A phenylalanine closes the target chain, and the starting antibody Fv was modelled reaching around it and across the neighbouring strands, loops and short helical stretch. The target was a C6 domain-containing protein from Strongyloidea, possibly just one domain of it. Every structure and binding effect here came from computation, with no measurement behind it.

Target sequence: MMICSSAACMTCMASQVSFDKANGDPGRIDSSFRLEMPDPATGCLRLTAICTAQQGFFAFMEFNVNQGGPVENQNMGQVVEALLECMNGAWFYMGIRQVNSVQCTEAPF

Starting Fv: VH: EVQLVQSGPELKKPGASVKVSCKASGYTFTSYAINWVRQAPGQGLEWMGWILPATGKTTYADDFKGRFVFSLDTSVSTAYLQISSLKAEDTAVYYCERGIKFGNWGQGTLVTVSS VL: DIQVTQSPSSLSASVGDRVTITCITSTDPGYKMNWYQQKPGKVPKLLISGASKLQPGVPSRFSGSGSGTDFTLTISSLQPEDVATYYCLQISYLQWTFGQGTKVEIK

In silico complex, binder last:
Amino acid sequence: MMICSSAACMTCMASQVSFDKANGDPGRIDSSFRLEMPDPATGCLRLTAICTAQQGFFAFMEFNVNQGGPVENQNMGQVVEALLECMNGAWFYMGIRQVNSVQCTEAPF
Amino acid sequence: EVQLVQSGPELKKPGASVKVSCKASGYTFTSYAINWVRQAPGQGLEWMGWILPATGKTTYADDFKGRFVFSLDTSVSTAYLQISSLKAEDTAVYYCERGIKFGNWGQGTLVTVSS
Amino acid sequence: DIQVTQSPSSLSASVGDRVTITCITSTDPGYKMNWYQQKPGKVPKLLISGASKLQPGVPSRFSGSGSGTDFTLTISSLQPEDVATYYCLQISYLQWTFGQGTKVEIK
Repeated sequence: MMICSSAACMTCMASQVSFDKANGDPGRIDSSFRLEMPDPATGCLRLTAICTAQQGFFAFMEFNVNQGGPVENQNMGQVVEALLECMNGAWFYMGIRQVNSVQCTEAPF
Repeated sequence: EVQLVQSGPELKKPGASVKVSCKASGYTFTSYAINWVRQAPGQGLEWMGWILPATGKTTYADDFKGRFVFSLDTSVSTAYLQISSLKAEDTAVYYCERGIKFGNWGQGTLVTVSS
Repeated sequence: DIQVTQSPSSLSASVGDRVTITCITSTDPGYKMNWYQQKPGKVPKLLISGASKLQPGVPSRFSGSGSGTDFTLTISSLQPEDVATYYCLQISYLQWTFGQGTKVEIK
């Protein structure tokens, strides 16, 4: 894989996404992430955005402040994880939604 | 089996207060929120808010901030809805519901407010 | 505040017809959309959670779909026992908002 083509999907940094923290607003919780191994087929960088609710609560993940969230929200689980992939120097959910920030909230079951 | 059993119908005059009860059984009461939902006669459903039995923490929908108060008695696994300064427009069936994911509803409590 | 526009407000269809009910939201709920059925004189029953997750015991002719701000409940083949009013619910931590309901009747 030659560097010019791969560089566009290998240049992303986790700092390009604001993983918002709980800010005292009711129901807001910290977001976090974990770096993944690059895609073994393409070499493109990947990371997983993470919302973890307290016990007895389910988490909701939102992208870009009120611009929706990942389909994984529909499971209404204590943990929501969404894979982001580097494309053209930016992080994308499912190859179509550019993600610049992540917000996490929780609600009781 | 999960059950939510509500108190019986109420007939009140404007300006009075009412307290609706919702007794839960068949599950650990402190593990799940209790939602309150209103349905005026012939009208749709309105979410009023929720209360957490574990902590007593409440959230009220904007239209229900003020005269509507959620409370608990965890010793008898019961949630309460108190409505003060009753108005004719408060005439409705009031439902309690366990957690939005499970869909366990009380049978409803009709509150009628008339002069 | 969050607005949810449910359409149609009522419909009349024949047994076996495909029925479609739509909820459009003012903001993207991130799949936090539930659907309820309320038969006349009965309490509401949860049909679908998380936009598309069919609840246990709900007939497979019911399905939910949608993304962004457009969400749909579909009954693939209407049955007599499906006469009811159907509601969507958009779930947000700060405000949960029901659609106004869709009354479904048999011709």

Numbering runs sequentially along each chain, not by an antibody scheme. At the start, the heavy chain covered target Phe57, Phe58, Pro108 and the terminal Phe109. The light chain lay over target Phe60, Glu62, Pro26, Gly27 and the stretch from Gln67 to Gln74. Each step was compared with the parent, the best design up to that point.

## Step 1: light-chain 50

The first substitution was light-chain G50R in CDR-L2, where glycine only grazed target Gln74 and Met76. The variant came out behind in the prediction and had no reliable pose. A long, charged side chain may have been a poor match for the largely nonpolar surface around target Met76.

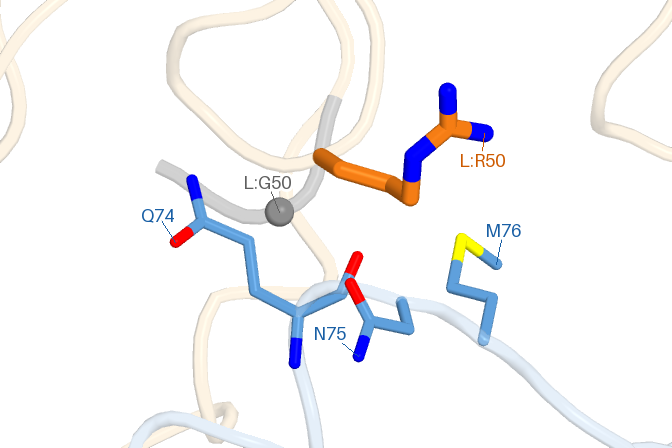
Light-chain G50R near target Gln74, Asn75 and Met76, with the old side chain in gray, the new one in orange and target residues in blue. Dashes in these pictures mark polar contacts in a single prediction; the description keeps to bonds found in a majority of the models.

## Step 2: heavy-chain 32, light-chain 93

Heavy-chain Y32W was paired with light-chain Y93L. The heavy-chain tyrosine had rested on target Phe109, and the light-chain one on target Pro26 and Gly27. Predicted affinity fell, and the complex could not be placed with confidence. Tryptophan may have been too bulky, or leucine a poor replacement for a flat ring, but the pair left the cause open.

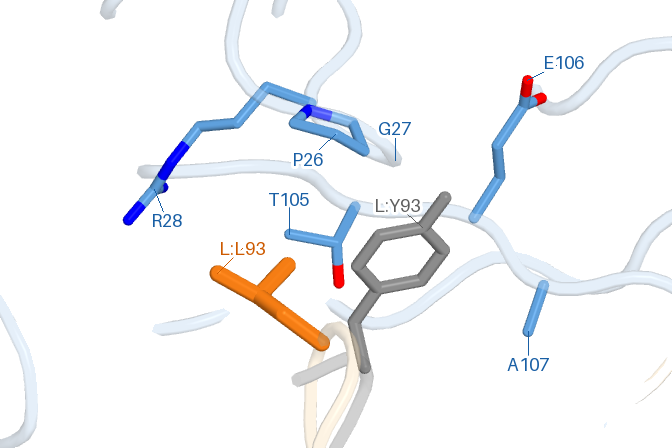
Light-chain Y93L with target Pro26, Gly27, Arg28 and Thr105 to Ala107.

## Step 3: heavy-chain 32, light-chain 31

Heavy-chain Y32F removed the hydroxyl from the ring against target Phe109, while light-chain Y31S removed the ring lying on target Pro70, Val71 and Gln74. This variant was expected to be a weaker binder, and its pose was uncertain. Serine offers far less packing surface than tyrosine, a plausible cost, although the heavy-chain substitution could also have contributed.

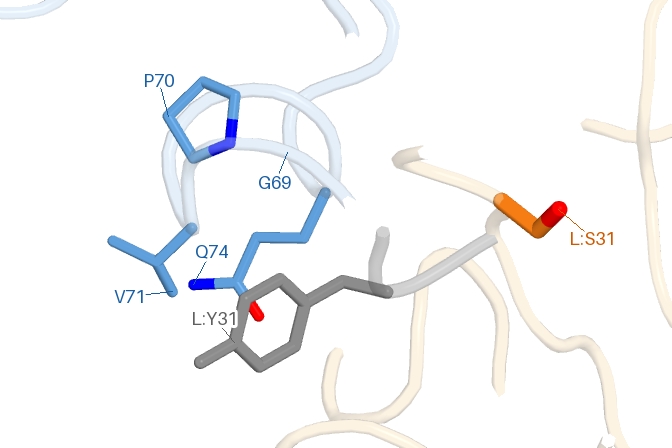
Light-chain Y31S, laid onto the parent's pose, beside target Gly69, Pro70, Val71 and Gln74.

## Step 4: heavy-chain 99, light-chain 31

Light-chain Y31G took away the same ring, this time alongside heavy-chain G99L, at a CDR-H3 glycine that just brushed target Phe109. The pair came out behind in the prediction, with no dependable placement. Lost packing on target Pro70 and Val71 was again a candidate, as was crowding of CDR-H3 by leucine.

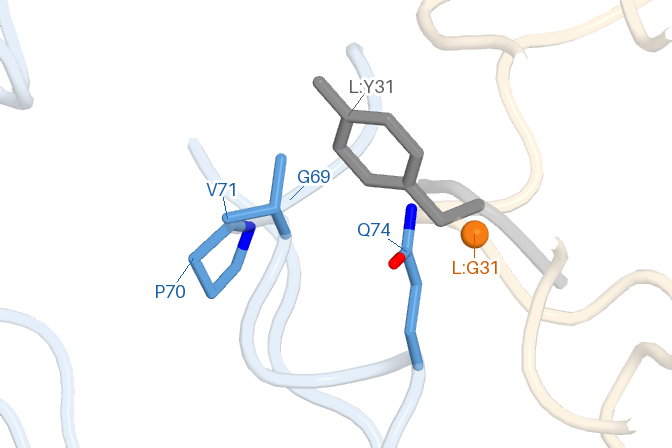
Light-chain Y31G beside target Gly69, Pro70, Val71 and Gln74.

## Step 5: light-chain 50

Light-chain G50M put a flexible, uncharged side chain at the glycine that skimmed target Gln74 and Met76. Predicted affinity was about unchanged, and the parent was kept. Methionine packed against target Phe60, Gln74 and Met76, and its backbone hydrogen-bonded to Gln74. However, heavy-chain Lys101 lost its hydrogen bond to the backbone of target Met76, which may have offset the gain.

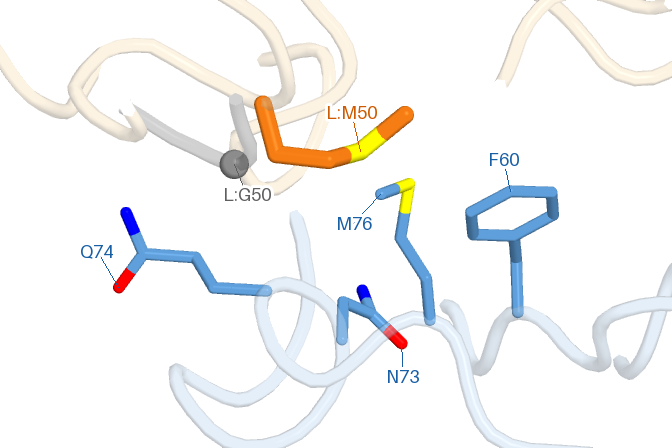
Light-chain G50M among target Phe60, Asn73, Gln74 and Met76.

## Step 6: light-chain 91 and 96

Light-chain I91F and W96Y were made together in CDR-L3. Ile91 had packed on target Phe60, while Trp96 had no consistent target contact. The variant came out ahead in the prediction and became the parent.

Light-chain Phe91 reached target Phe58 and Met76 as well as Phe60, whereas Tyr96 only grazed target Ala107. Light-chain Tyr93 lost its packing on target Pro26 and Gly27. A broad ring filling an aromatic and methionine patch was a likely explanation, though the smaller residue at 96 may have helped make room.

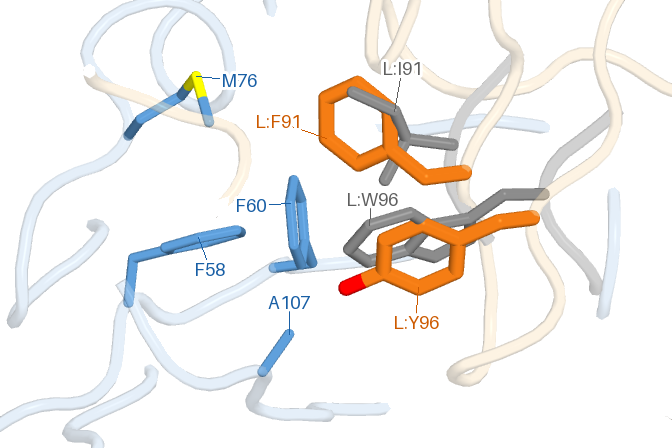
Light-chain I91F and W96Y with target Phe58, Phe60, Met76 and Ala107.

## Step 7: light-chain 30 and 49

Light-chain G30P and S49P introduced prolines into CDR-L1 and the framework next to CDR-L2. In the parent, Gly30 lightly touched target Asn73 and Ser49 lightly touched target Met76. Predicted affinity fell sharply, and no trustworthy pose emerged. Proline restricts the backbone and removes its amide hydrogen, so either substitution could have distorted the binding surface.

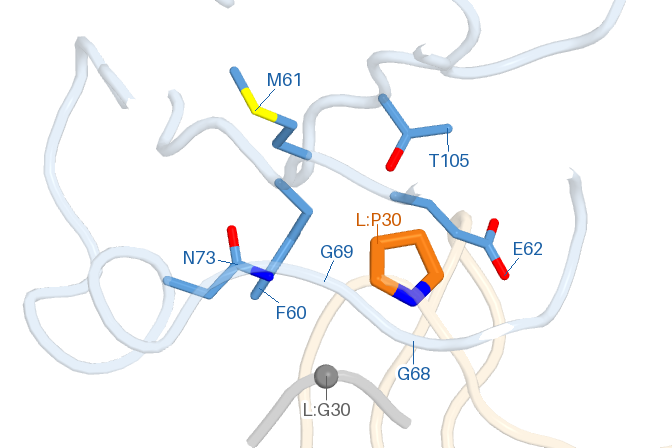
Light-chain G30P, laid onto the parent's pose, near target Phe60, Glu62, Gly68, Gly69 and Asn73.

## Step 8: light-chain 30 and 49

The same residues, at the edges of target Asn73 and Met76, were changed by light-chain G30I and S49N. The result was expected to be a much weaker binder and lacked a settled pose. Branched isoleucine may have fitted badly against the target loop around Gly68 and Gly69, but an effect of the asparagine could not be excluded.

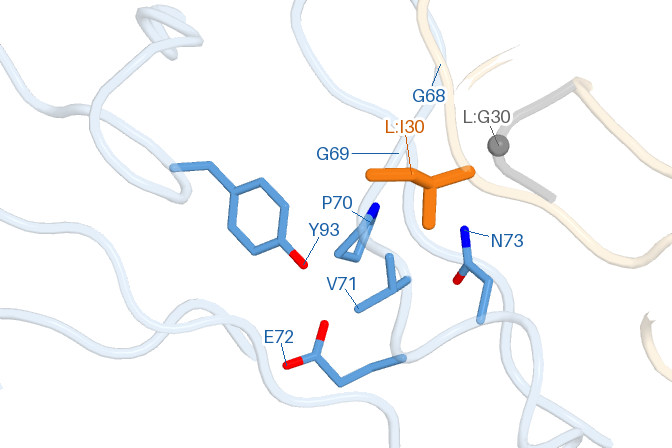
Light-chain G30I beside the target stretch from Gly68 to Asn73.

## Step 9: heavy-chain 52, light-chain 91

Heavy-chain L52I reshaped a side chain resting on target Phe57 and Pro108. It came with light-chain F91T, which replaced the ring on target Phe58, Phe60 and Met76. The variant came out behind in the prediction, and its binding mode was unresolved. Small, polar threonine seemed unlikely to cover that hydrophobic patch, although the shifted branch at heavy-chain 52 might also have mattered.

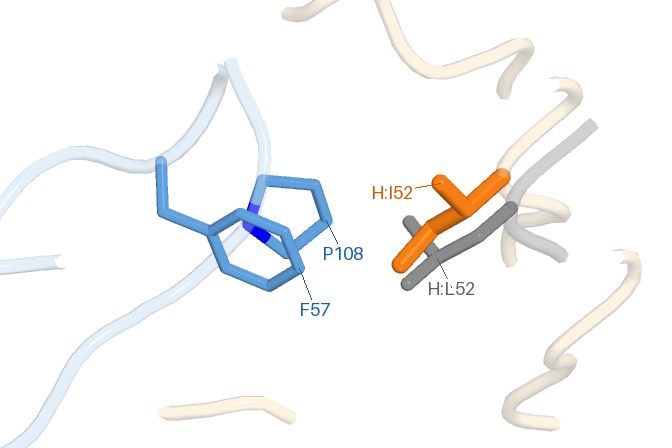
Heavy-chain L52I with target Phe57 and Pro108.

## Step 10: light-chain 50

Light-chain G50L replaced a glycine whose backbone, in this parent, hydrogen-bonded to target Gln74. The prediction put the variant about level, so the parent stayed. Leucine packed on target Phe60, Gln74 and Met76, but the hydrogen bond was gone and light-chain Phe91 lost touch with Met76. As with methionine, a nonpolar side chain here appeared to trade one contact for another.

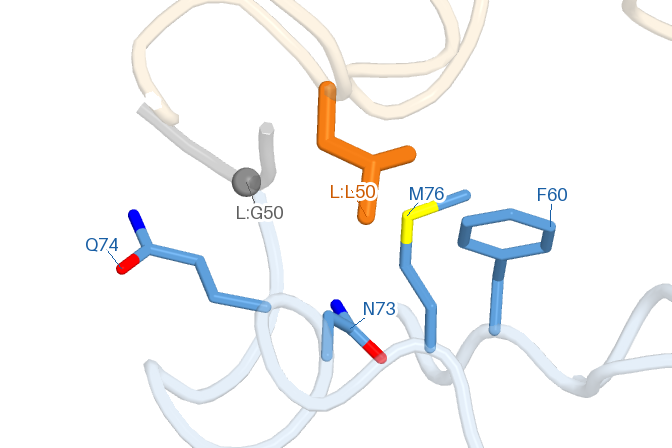
Light-chain G50L among target Phe60, Asn73, Gln74 and Met76.

## Step 11: light-chain 28

Light-chain D28V changed a CDR-L1 aspartate that lay against target Gly68. Predicted affinity fell. Valine no longer packed there and made only glancing contact with target Asn66. This polar loop probably offered little for a branched hydrophobic side chain to bury itself against.

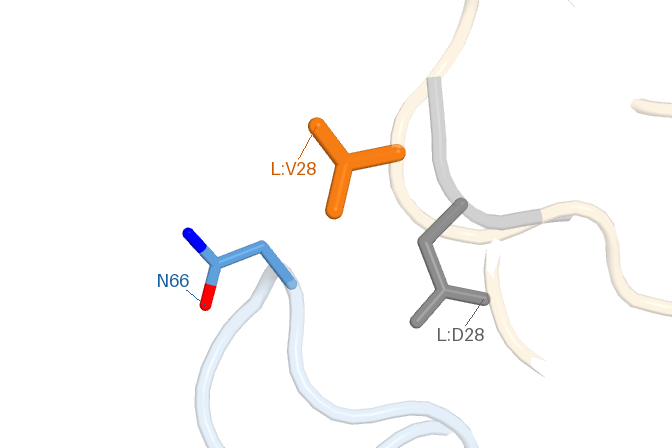
Light-chain D28V near target Asn66, with the parent laid onto the new pose.

## Step 12: light-chain 91

Light-chain F91P, on its own, exchanged the ring contacting target Phe58, Phe60 and Met76 for proline. The variant came out far behind in the prediction and could not be positioned reliably. Proline probably both left the patch uncovered and strained the CDR-L3 backbone.

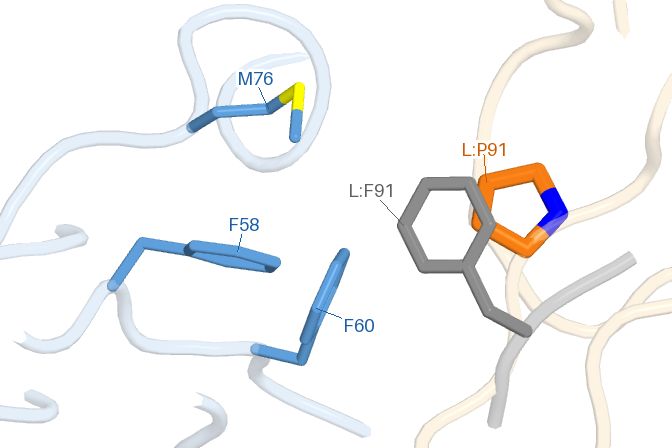
Light-chain F91P with target Phe58, Phe60 and Met76.

## Step 13: light-chain 49

Light-chain S49W greatly enlarged the framework serine at the fringe of target Met76. Predicted affinity held roughly steady, and the substitution was not carried forward. Tryptophan did pack on Met76, so there was room for bulk, but the added contact brought no evident benefit.

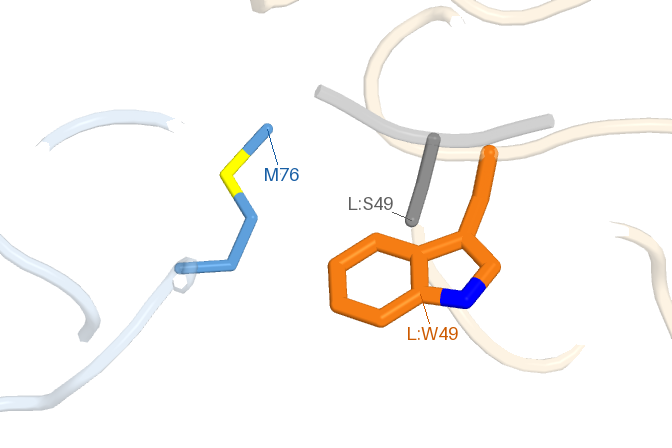
Light-chain S49W next to target Met76.

## Step 14: light-chain 30 and 94

Light-chain G30S was combined with light-chain L94D. Gly30 had only skimmed target Asn73, while Leu94 packed on target Pro26, Gly27 and Ala107. This variant was expected to be a much stronger binder, and it became the parent.

Light-chain Ser30 hydrogen-bonded to target Glu62, and Asp94 kept only the contact with target Pro26, which light-chain Tyr93 also regained. The backbone hydrogen bond to target Phe109 passed from heavy-chain Ala33 to heavy-chain Ile100. Heavy-chain Lys101 moved its packing from target Met76 to Phe58, and light-chain Phe91 let go of Phe58. A small hydroxyl plausibly suited a polar spot where isoleucine or proline may not have fitted. With paired substitutions and so much rearrangement, though, neither could take sole credit.

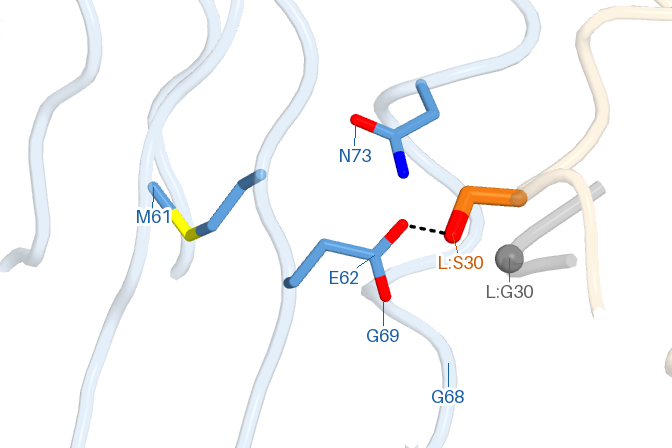
Light-chain G30S near target Met61, Glu62, Gly68, Gly69 and Asn73.

## Step 15: heavy-chain 102

Heavy-chain F102Y added a hydroxyl to a CDR-H3 residue with no lasting target contact. Predicted affinity rose sharply, and the variant replaced the parent.

The tyrosine made no steady contact either. Elsewhere, the light-chain Ser30 backbone gained a hydrogen bond to target Asn73, light-chain Tyr31 gained packing on target Pro70, and light-chain Ser49 on target Met76. Heavy-chain Leu52 left target Phe57, and heavy-chain Ile100 lost its backbone bond to target Phe109. These exchanges did not clearly explain so large a gain, which may have come indirectly from how CDR-H3 sat against the light chain.

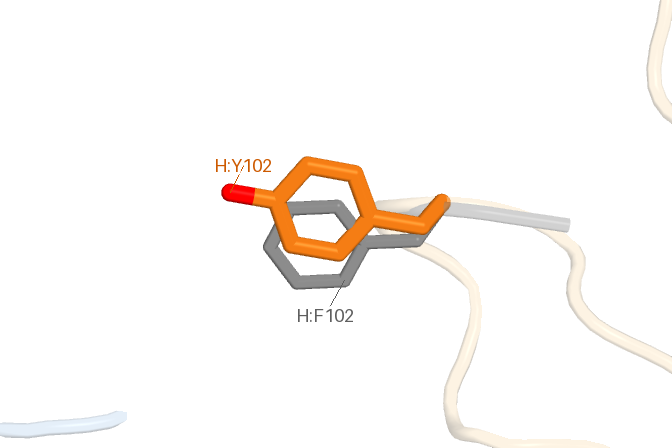
Heavy-chain F102Y, with no target residue close enough to be drawn.

## Step 16: light-chain 91

Light-chain F91L replaced the ring, now resting on target Phe60, Met76 and Ala107, with an aliphatic side chain. The variant came out far behind in the prediction.

Leucine merely brushed target Phe58 and Met76. Light-chain Tyr93 lost target Phe57 and Glu106, and light-chain Lys53 lost its hydrogen bond to the backbone of target Asn75. New heavy-chain contacts with target Phe57, Met76 and Phe109 did not make up the difference. Together with the isoleucine, threonine and proline results, this suggested that the position needed the size and flatness of a ring, beyond simple hydrophobicity.

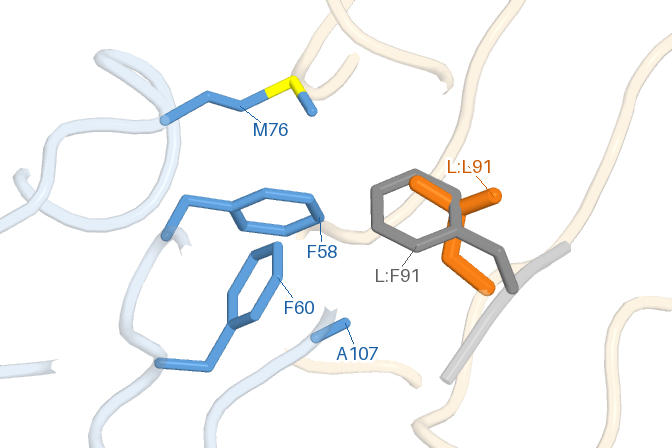
Light-chain F91L with target Phe58, Phe60, Met76 and Ala107.

## Step 17: light-chain 93

Light-chain Y93S shortened a side chain that spanned target Pro26, Gly27, Phe57 and Glu106. Predicted affinity dropped steeply.

Serine held no steady target contact, and light-chain Phe91 lost target Ala107. Heavy-chain Ala33 and Leu52 recovered contacts with target Phe109 and Phe57 respectively, and light-chain Lys32 hydrogen-bonded to target Thr105, but these were not enough. The tyrosine probably served as a bridge between the target's Pro26 loop and its strands, a reading also consistent with the earlier variant carrying leucine here.

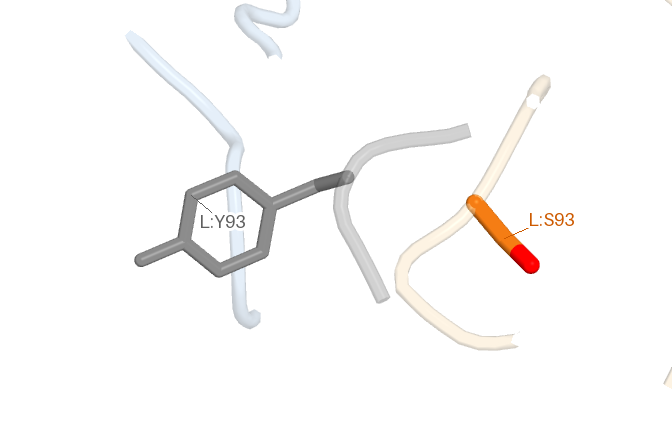
Light-chain Y93S, with the parent laid onto the new pose and no target residue close enough to be drawn.

## Step 18: light-chain 31

Light-chain Y31F removed just the hydroxyl from the ring on target Pro70, Val71, Asn73 and Gln74. The variant was expected to bind about as well as the parent, which was retained. Phenylalanine kept all of those contacts. The ring therefore seemed to be the useful part, in line with the setbacks for the pairs that included serine or glycine here.

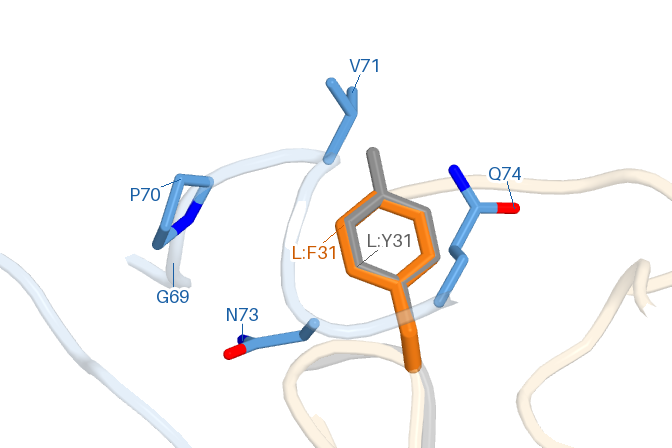
Light-chain Y31F beside target Gly69, Pro70, Val71, Asn73 and Gln74.

## The resulting design

The best design overall was the one from step 15, carrying heavy-chain F102Y and light-chain G30S, I91F, L94D and W96Y. It came out far ahead of the starting Fv in the prediction, with a confidently modelled interface.

Final Fv: VH: EVQLVQSGPELKKPGASVKVSCKASGYTFTSYAINWVRQAPGQGLEWMGWILPATGKTTYADDFKGRFVFSLDTSVSTAYLQISSLKAEDTAVYYCERGIKYGNWGQGTLVTVSS VL: DIQVTQSPSSLSASVGDRVTITCITSTDPSYKMNWYQQKPGKVPKLLISGASKLQPGVPSRFSGSGSGTDFTLTISSLQPEDVATYYCLQFSYDQYTFGQGTKVEIK

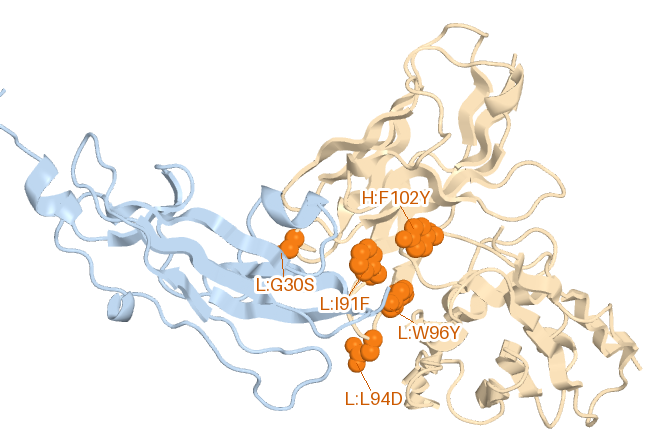
The whole final complex, with the target in pale blue, the binder in pale orange and side chains that differ from the start as orange spheres.

## What the predictions favored

The predictions favored aromatic rings at three light-chain positions. Phe91 covered target Phe60, Met76 and Ala107, and Tyr93 spanned target Pro26, Gly27, Phe57 and Glu106. Single substitutions to smaller side chains were very costly at both. At position 31, tyrosine or phenylalanine served equally against target Pro70 to Gln74, though the ring was only ever removed in pairs.

Around these rings, the preferred light-chain residues were polar. Asp28 did better than valine, and Ser30, which arrived with Asp94, ended up hydrogen-bonded to the backbone of target Gly69 and to Asn73. Light-chain Ser52 and Lys53 bonded to target Gln74 and Asn75 but were never varied.

On the heavy chain, Tyr32, Ala33, Trp50, Leu52, Ile100 and Lys101 together covered target Phe58, Pro108 and Phe109, with little evidence about what each needed. Tyrosine was strongly favored over phenylalanine at heavy-chain 102 despite having no steady target contact.

The predictions argued against arginine at light-chain 50, proline at light-chain 91, and the paired substitutions that put proline or isoleucine at light-chain 30. Extra hydrophobic bulk at light-chain 49 or 50 was tolerated, but it added contacts without raising predicted affinity.